Student: The target is a LEA-2 subgroup domain-containing protein (late embryogenesis abundant family) from Cytophagales.

Target sequence: MNKYSLRLHVRISFLFIGIIFSSCNEPVPPEYTGIENIVVEEINSESARLTGDVILMSEEKISWNIRDVDIDVFQDNRTVGNLKITDKSKIEFGENTVPVILNINLKEVGKLNSLLSLLVSKSITVSLKGNIKVGKFVYNKVLPVDEIIEFQLEK

Starting minibinder: SEEIKRLKAGRKAALAEVERQHKNGEPPKLKLRIKYNGKTYEYTLSSDDPEDMEFQVSFLYQFAMLKAQ

Predicted starting complex, target first:
């Protein structure tokens, strides 16, 4: 084989490998479209435990899993709650429902004027910081979350 | 709405019972049954602090009224 023929063959092989790896590593993130069926499951002087169903819209035809969610909720630099999933959730093309648990620290929320917000329907601004673990088969990836949202109890 | 009026009346009664228990030195304990959207939710509340009891009652009823709308 001559030098020119060998170089062309190697270039084609590298392009094919690069295409395969790019396809495997960067799925399109699902879109959050809402939360449904929110219920206060338990309450005591320290905390409230809420459950709900997060609705996600995925344009990705390849299925994957949300394997863990651990997101802290902050208000005024104080941790007021934590968000987790109840179980691993398979995400498929189209609409997906992800059961979640929100634990609220009522002592911190009460100290931060939560009672006033409930009584006068004021909105509150919270910061979400934590991680989402996603994966397929044996492959895992941790996605950081660092978001600021405005939450209002009254619609 | 009749459901919202019933929830407001329930909240008022629960808060009055918390105040009565506090004034009478009774152990702070309250069992609530809150109905909205065709389902009944039961909560057993206890706290050494009457302000915590009032907060828990207010939280549960405000949540119920928001869901009932």
């Amino acid at each position: 084989m001559n030098k020119y023929s060998l170089r062309l063959h190697v270039r084609i092989s590298f392009l094919f490998i690069g295409i395969i790896f790019s396809s495997c590593n960067e799925p399109v993130p699902p879109e959050y479209t809402g939360i449904e069926n929110i219920v206060v499951e338990e309450i005591n002087s320290e905390s409230a435990r809420l459950t709900g169903d997060v609705i996600l819209m995925s344009e990705e035809k390849i299925s994957w899993n949300i394997r863990d969610v651990d997101i802290d909720v902050f208000q005024d630099n104080r941790t007021v709650g934590n968000l987790k999933i109840t179980d691993k959730s398979k995400i498929e093309f189209g609409e997906n429902t992800v059961p979640v648990i929100l634990n609220i620290n009522l002592k911190e929320v009460g100290k931060l004027n939560s009672l006033l917000s409930l009584l006068v329907s004021k909105s509150i601004t919270v910061s979400l910081k934590g991680n989402i673990k996603v994966g397929k088969f044996v492959y895992n990836k941790v996605l950081p979350v660092d978001e600021i949202i405005e939450f209002q109890l009254e619609k | 709405s009749e459901e919202i009026k019933r929830l407001k009346a329930g909240r008022k009664a629960a808060l009055a019972e918390v105040e009565r228990q506090h004034k009478n030195g009774e152990p702070p304990k309250l069992k609530l049954r809150i109905k909205y959207n065709g389902k009944t939710y039961e909560y057993t509340l206890s706290s050494d602090d009457p302000e915590d009891m009032e907060f828990q009652v207010s939280f549960l009823y405000q949540f119920a009224m928001l869901k009932a709308q």

Tutor: Every binding verdict here rests on predicted structures, so both structures and outcomes are computed rather than measured.

Student: Which way does binding move if the binder's tyrosine 41 changes to alanine?

Tutor: Downward, by prediction. Alanine removes an aromatic ring from the second strand, but neither version docks convincingly, so no particular contact explains the drop. The starting design remains the parent sequence.

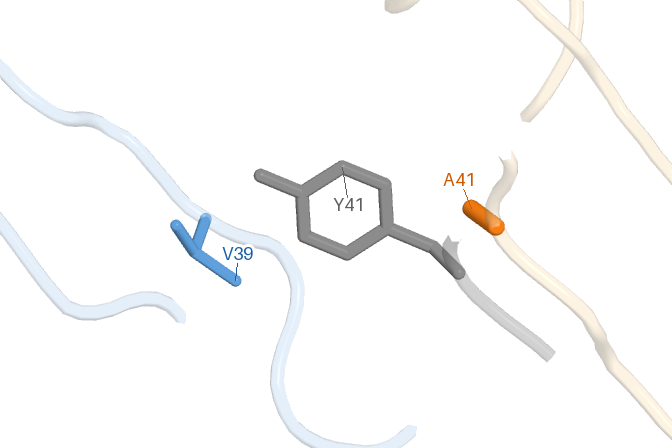
Tyrosine 41 to alanine near target Val39, with the old side chain gray, the new one orange and target residues blue. The close-ups each come from a single predicted structure, whose polar contacts are dashed; the text follows the consensus of the predictions, so the two can differ.

Student: Is tyrosine 41 to tryptophan, with serine 46 to aspartate, a help or a liability?

Tutor: A predicted liability. The second strand gains a larger ring and a negative charge, yet still has no reliable placement on the target. The cause is unclear, and the parent sequence stays.

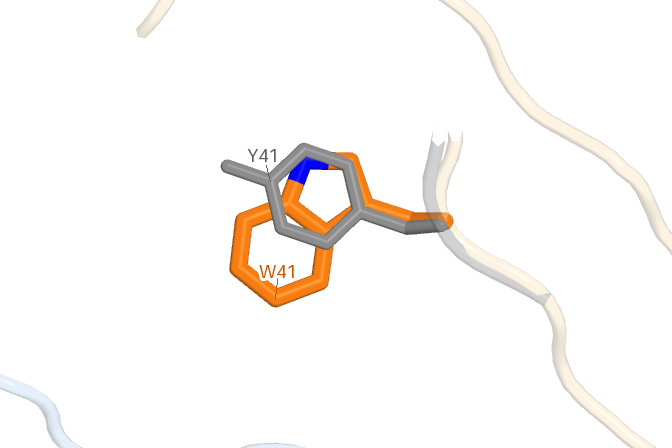
Tyrosine 41 to tryptophan, with no target residue close enough to draw.

Student: Does tyrosine 41 to isoleucine, plus phenylalanine 59 to tryptophan, make the binder stick better?

Tutor: No, predicted binding worsens. These changes alter hydrophobic side chains on the second strand and second helix, but docking remains too uncertain to say why. Neither is kept.

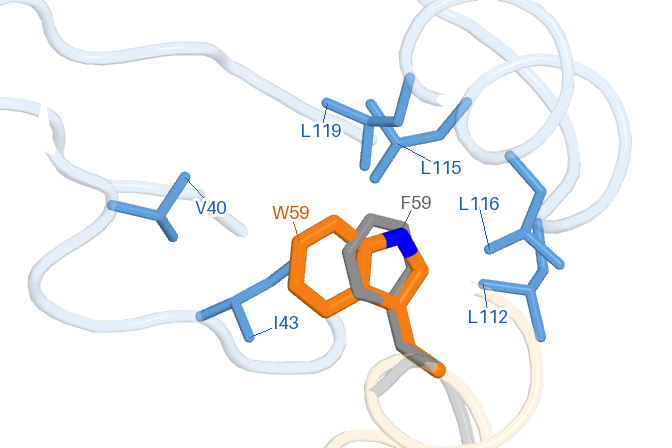
Phenylalanine 59 to tryptophan, with target Val40, Ile43, Leu112, Leu115, Leu116 and Leu119.

Student: Is binding preserved, improved or reduced after glutamate 26 to lysine and glutamine 56 to methionine?

Tutor: Improved in the prediction, and a credible complex appears. Met56, on the second helix, rests against target Ile43, Asn44 and Ser45, while Lys26 sits in a loop without lasting target contact. Flexible, nonpolar methionine plausibly suits the target's isoleucine better than glutamine does, though the charge reversal may also contribute. This mutant becomes the parent sequence.

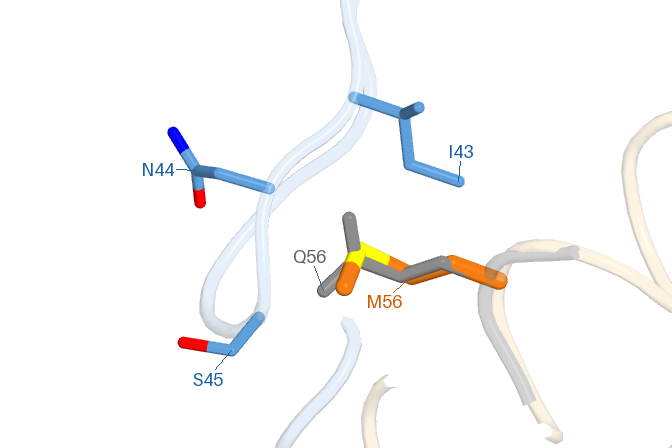
Glutamine 56 to methionine, with target Ile43, Asn44 and Ser45.

Student: What direction does binding take with threonine 44 to tryptophan, glutamate 54 to phenylalanine, methionine 56 to serine and glutamine 69 to leucine?

Tutor: Steeply downward in the model, and the docking becomes unreliable. In the parent sequence, Thr44 and Glu54 make no consistent contact, and Gln69 only grazes target Ser5. Shrinking Met56 to a polar serine probably gives up its fit against target Ile43, but the other changes could share the blame. All are discarded.

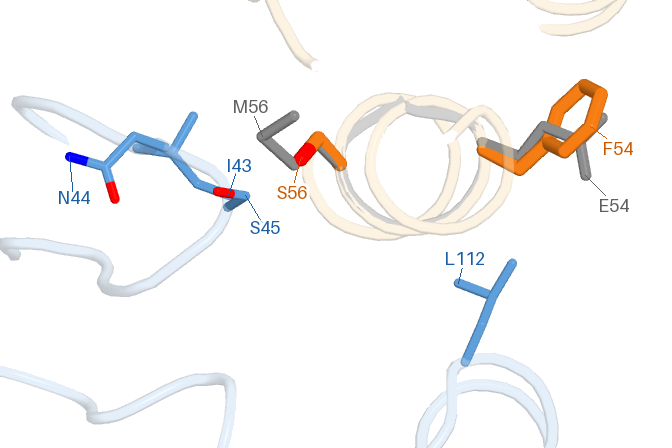
Methionine 56 to serine and glutamate 54 to phenylalanine, with target Ile43, Asn44, Ser45 and Leu112.

Student: Do aspartate 52 to leucine and glutamine 69 to phenylalanine help or hurt?

Tutor: They are predicted to hurt. Asp52, on the second helix, lies against target Ser45, and terminal Gln69 brushes target Ser5. Hydrophobic replacements may suit these polar neighbours poorly, and the mutant has no dependable docking. The parent sequence stands.

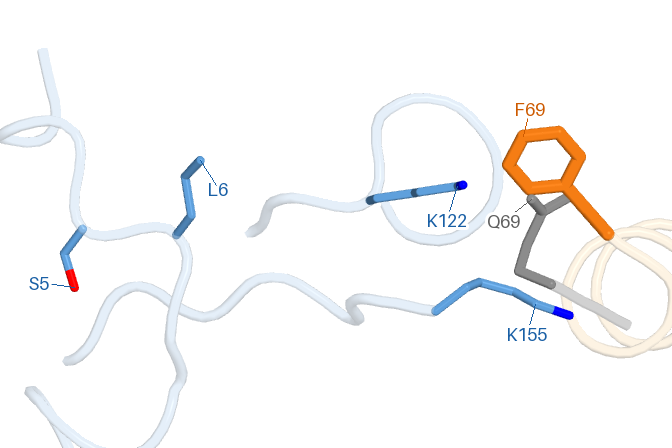
Glutamine 69 to phenylalanine, with target Ser5, Leu6, Lys122 and Lys155.

Student: Would it hold tighter with aspartate 52 to tyrosine, phenylalanine 55 to tryptophan, serine 58 to alanine and lysine 67 to glutamate?

Tutor: No, predicted binding is much worse, with no clear docking. All sit on the second helix. In the parent sequence, Asp52 meets target Ser45, Phe55 meets target Leu106 and Leu115, Ser58 meets target Leu116, and Lys67 skims target Asn37 and Ile38. The larger rings may crowd this face, though no change is isolated. None carries forward.

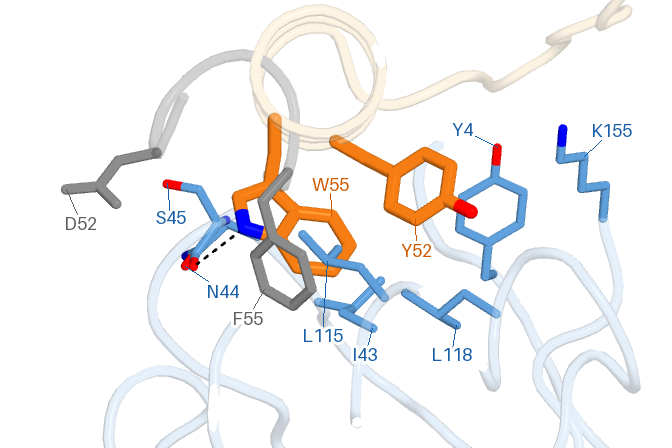
Phenylalanine 55 to tryptophan and aspartate 52 to tyrosine, with target Ile43, Asn44, Ser45, Leu115 and Leu118.

Student: How does binding fare after glutamate 51 to arginine and leucine 60 to alanine?

Tutor: It is predicted to be greatly reduced, and the complex becomes uncertain. On the second helix, Glu51 hardly reaches target Leu112, whereas Leu60 nestles against target Val40 and Ile43. Alanine probably leaves that hydrophobic patch underfilled, although the charge reversal could matter too. The parent sequence is unchanged.

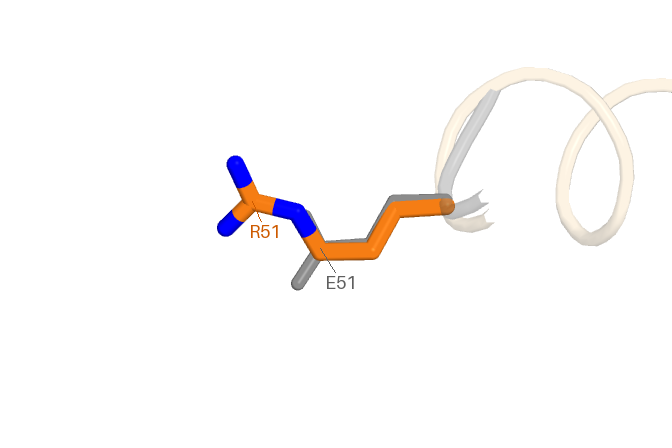
Glutamate 51 to arginine, with no target residue near enough to show.

Student: Up or down for serine 47 to aspartate, glutamate 54 to glycine, phenylalanine 55 to tryptophan and leucine 60 to tryptophan?

Tutor: Far down, in the prediction, without a trustworthy docking. Loop residue Ser47 only grazes target Ser45 in the parent sequence, and Glu54 has no stable partner. Tryptophans may be too bulky where Phe55 and Leu60 meet the target's hydrophobic side chains, and glycine may loosen the helix. These changes are dropped.

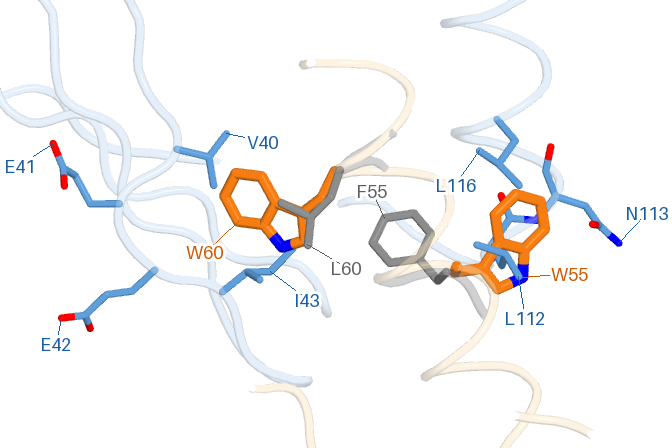
Phenylalanine 55 and leucine 60 each to tryptophan, with target Val40, Ile43, Leu112 and Leu116.

Student: Is phenylalanine 63 to glutamine an asset or a liability?

Tutor: A severe predicted liability. Phe63 extends from the second helix onto target Ile38, Val39 and Val40, and with glutamine the docking is no longer credible. This lone change suggests that the target's greasy strand needs a nonpolar partner here. Phe63 stays.

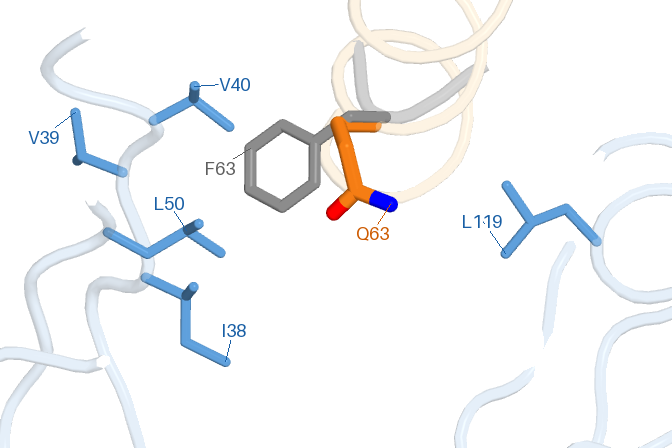
Phenylalanine 63 to glutamine, with target Ile38, Val39, Val40, Leu50 and Leu119.

Student: Does tyrosine 43 to asparagine strengthen binding?

Tutor: No, it is predicted to weaken it. Tyr43, on the second strand, leans on target Val40 and hydrogen-bonds to its backbone. Asparagine is shorter and lacks the ring, so it probably cannot do both, and the placement turns uncertain. Tyr43 is retained.

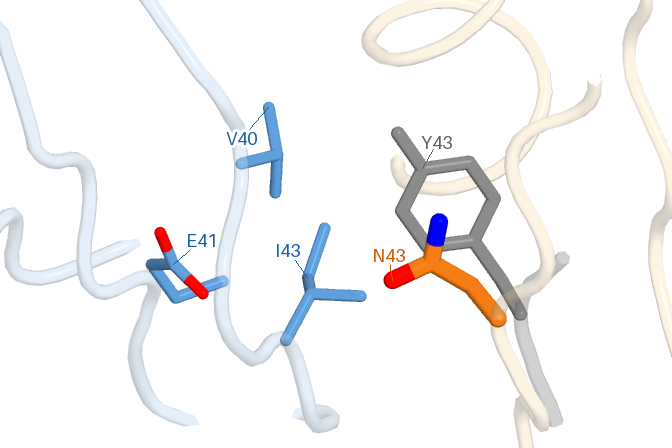
Tyrosine 43 to asparagine, with target Val40, Glu41 and Ile43.

Student: Is binding maintained, raised or lowered by tyrosine 41 to phenylalanine, tyrosine 43 to leucine, methionine 65 to serine and lysine 67 to glutamine?

Tutor: Sharply lowered in the model, with no convincing complex. In the parent sequence, Tyr41 touches target Val39, Met65 has no regular partner, and Lys67 is peripheral. Leucine cannot offer Tyr43's hydroxyl to the target backbone, a plausible but unisolated cause. The parent sequence holds.

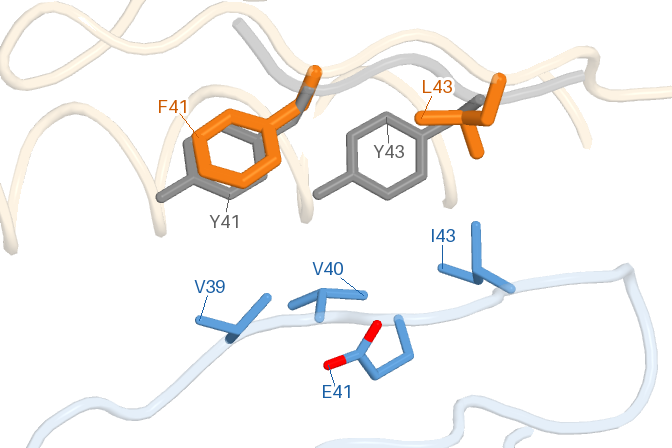
Tyrosine 41 to phenylalanine and tyrosine 43 to leucine, with target Val39, Val40, Glu41 and Ile43.

Student: Where does glutamine 62 to glycine send binding?

Tutor: Upward, by prediction. Gln62, on the second helix, presses on target Leu119, while glycine only skims target Gln152 and Leu153. The binder shifts, Asp52 forms a salt bridge with target Lys107, and Phe63 reaches target Phe151. Removing the side chain may let the helix settle more favourably. This is the new parent sequence.

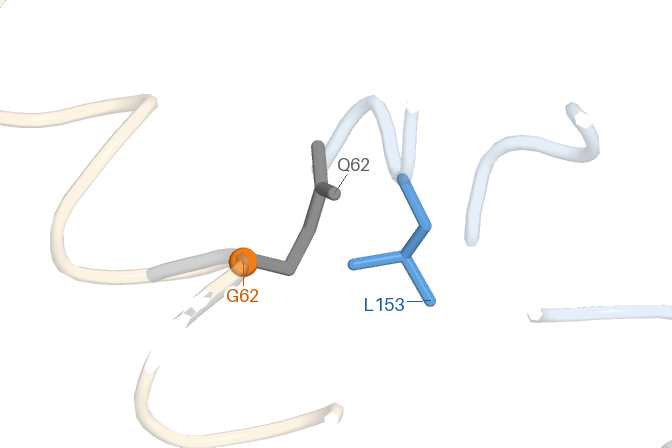
Glutamine 62 to glycine, with target Leu153.

Student: Do serine 47 to alanine, phenylalanine 55 to asparagine, serine 58 to asparagine and lysine 67 to glutamine help or hinder?

Tutor: They help greatly in the prediction. Phe55's packing against target Leu106 and Val109 gives way to light asparagine contact with target Leu106, Lys107 and Gly110, and the other changed positions remain marginal. The binder shifts again, bringing Phe59 onto target Ala48, Leu50 and Ile104, while Tyr41 and Tyr43 lose their grip on target Val39 and Val40. Less bulk at 55 may let Phe59 reach that hydrophobic patch, but credit belongs to the set, which enters the parent sequence.

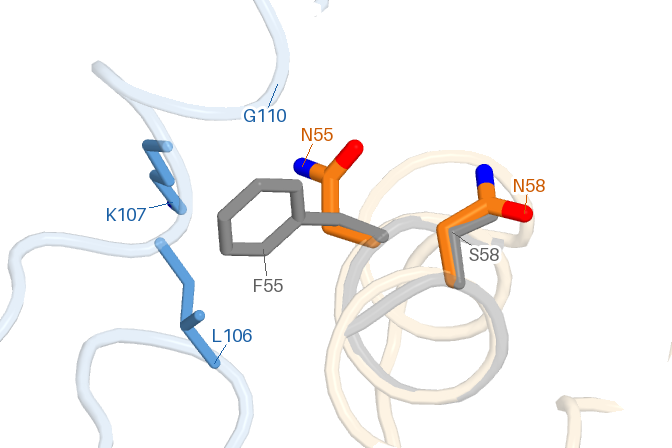
Phenylalanine 55 and serine 58 each to asparagine, with target Leu106, Lys107 and Gly110.

Student: Does it stick better with arginine 11 to tyrosine, tyrosine 43 to phenylalanine, phenylalanine 63 to tyrosine and glutamine 69 to serine?

Tutor: No, predicted binding is far worse. Position 11, on the first helix, loses its contact with target Leu119. Yet Phe43 sits more closely on target Val40, Ser69 still meets target Arg7, and Tyr63 keeps its hydrophobic neighbours while hydrogen-bonding to the backbone of target Ile38. The contacts do not readily explain so large a drop. The mutant is set aside.

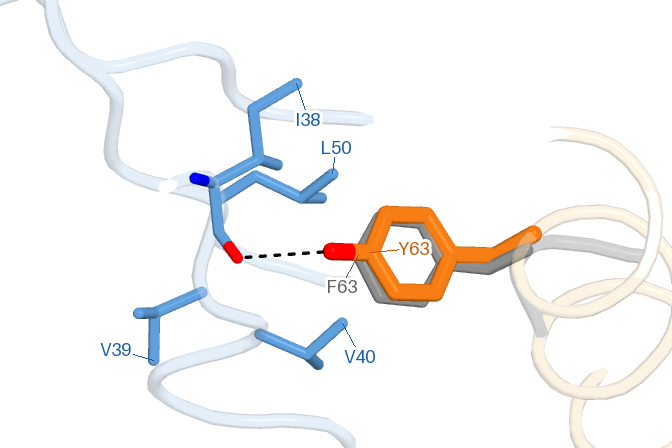
Phenylalanine 63 to tyrosine, with target Ile38, Val39, Val40 and Leu50.

Student: Is binding preserved, improved or reduced with glutamate 3 to alanine, isoleucine 34 to leucine, tyrosine 41 to arginine and leucine 66 to isoleucine?

Tutor: Improved, in the model. Positions 3 and 34 have no lasting target contact before or after. Arg41 lies against target Val39, which Tyr41 no longer reaches in the parent sequence. Leu66's packing on target Leu8 and Leu153 dwindles to a light touch on the latter. As the binder shifts, Tyr36 meets target Val39 and hydrogen-bonds to the backbone of target Val40, and Asn37 bonds to that of target Ile38. Better engagement of this strand may explain the gain, and the changes are kept together.

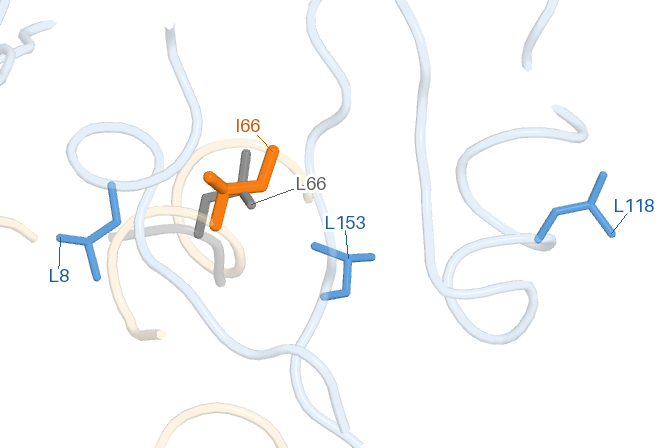
Leucine 66 to isoleucine, with target Leu8, Leu118 and Leu153.

Student: Which design is best overall?

Tutor: That last mutant, with a confidently modelled interface and far better predicted binding than the start.

Its sequence: SEAIKRLKAGRKAALAEVERQHKNGKPPKLKLRLKYNGKTREYTLSADDPEDMENMVNFLYGFAMIQAQ

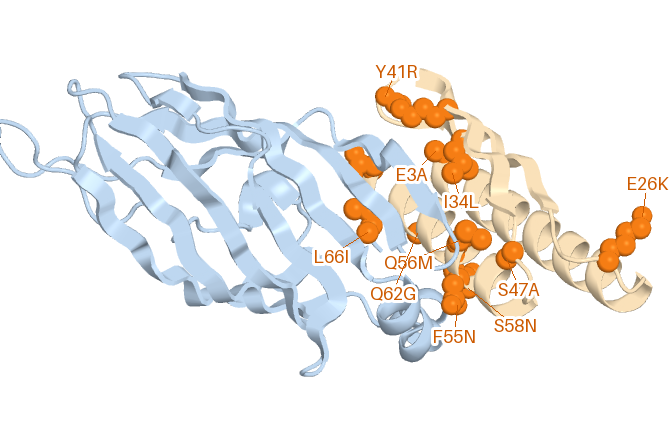
The final complex, with the target pale blue, the binder pale orange and side chains differing from the start as orange spheres.

Student: What does this target want from a binder?

Tutor: The predictions favor a hydrophobic helix face: Met56 against target Ile43 to Ser45, Phe59 against target Ala48, Leu50, Ile104 and Leu106, Leu60 against target Val40 and Ile43, and Phe63 against target Ile38, Val40 and Leu50. Alongside, Tyr36, Asn37 and Tyr43 hydrogen-bond to the target backbone at Ile38 and Val40, and Arg41 covers target Val39. At the edges, acidic Asp52 pairs with target Lys107, Met65 meets target Leu119, and Gln69 bonds to the backbone of target Glu154.

They also favor leaving room, with glycine at 62 and, less certainly, asparagine at 55. The clearest changes to avoid are glutamine at 63 and asparagine at 43. Shrinking Met56 or Leu60, replacing Asp52 with a hydrophobic residue, and putting tryptophan at 55 or 60 also look unfavourable, though those appear only alongside other changes.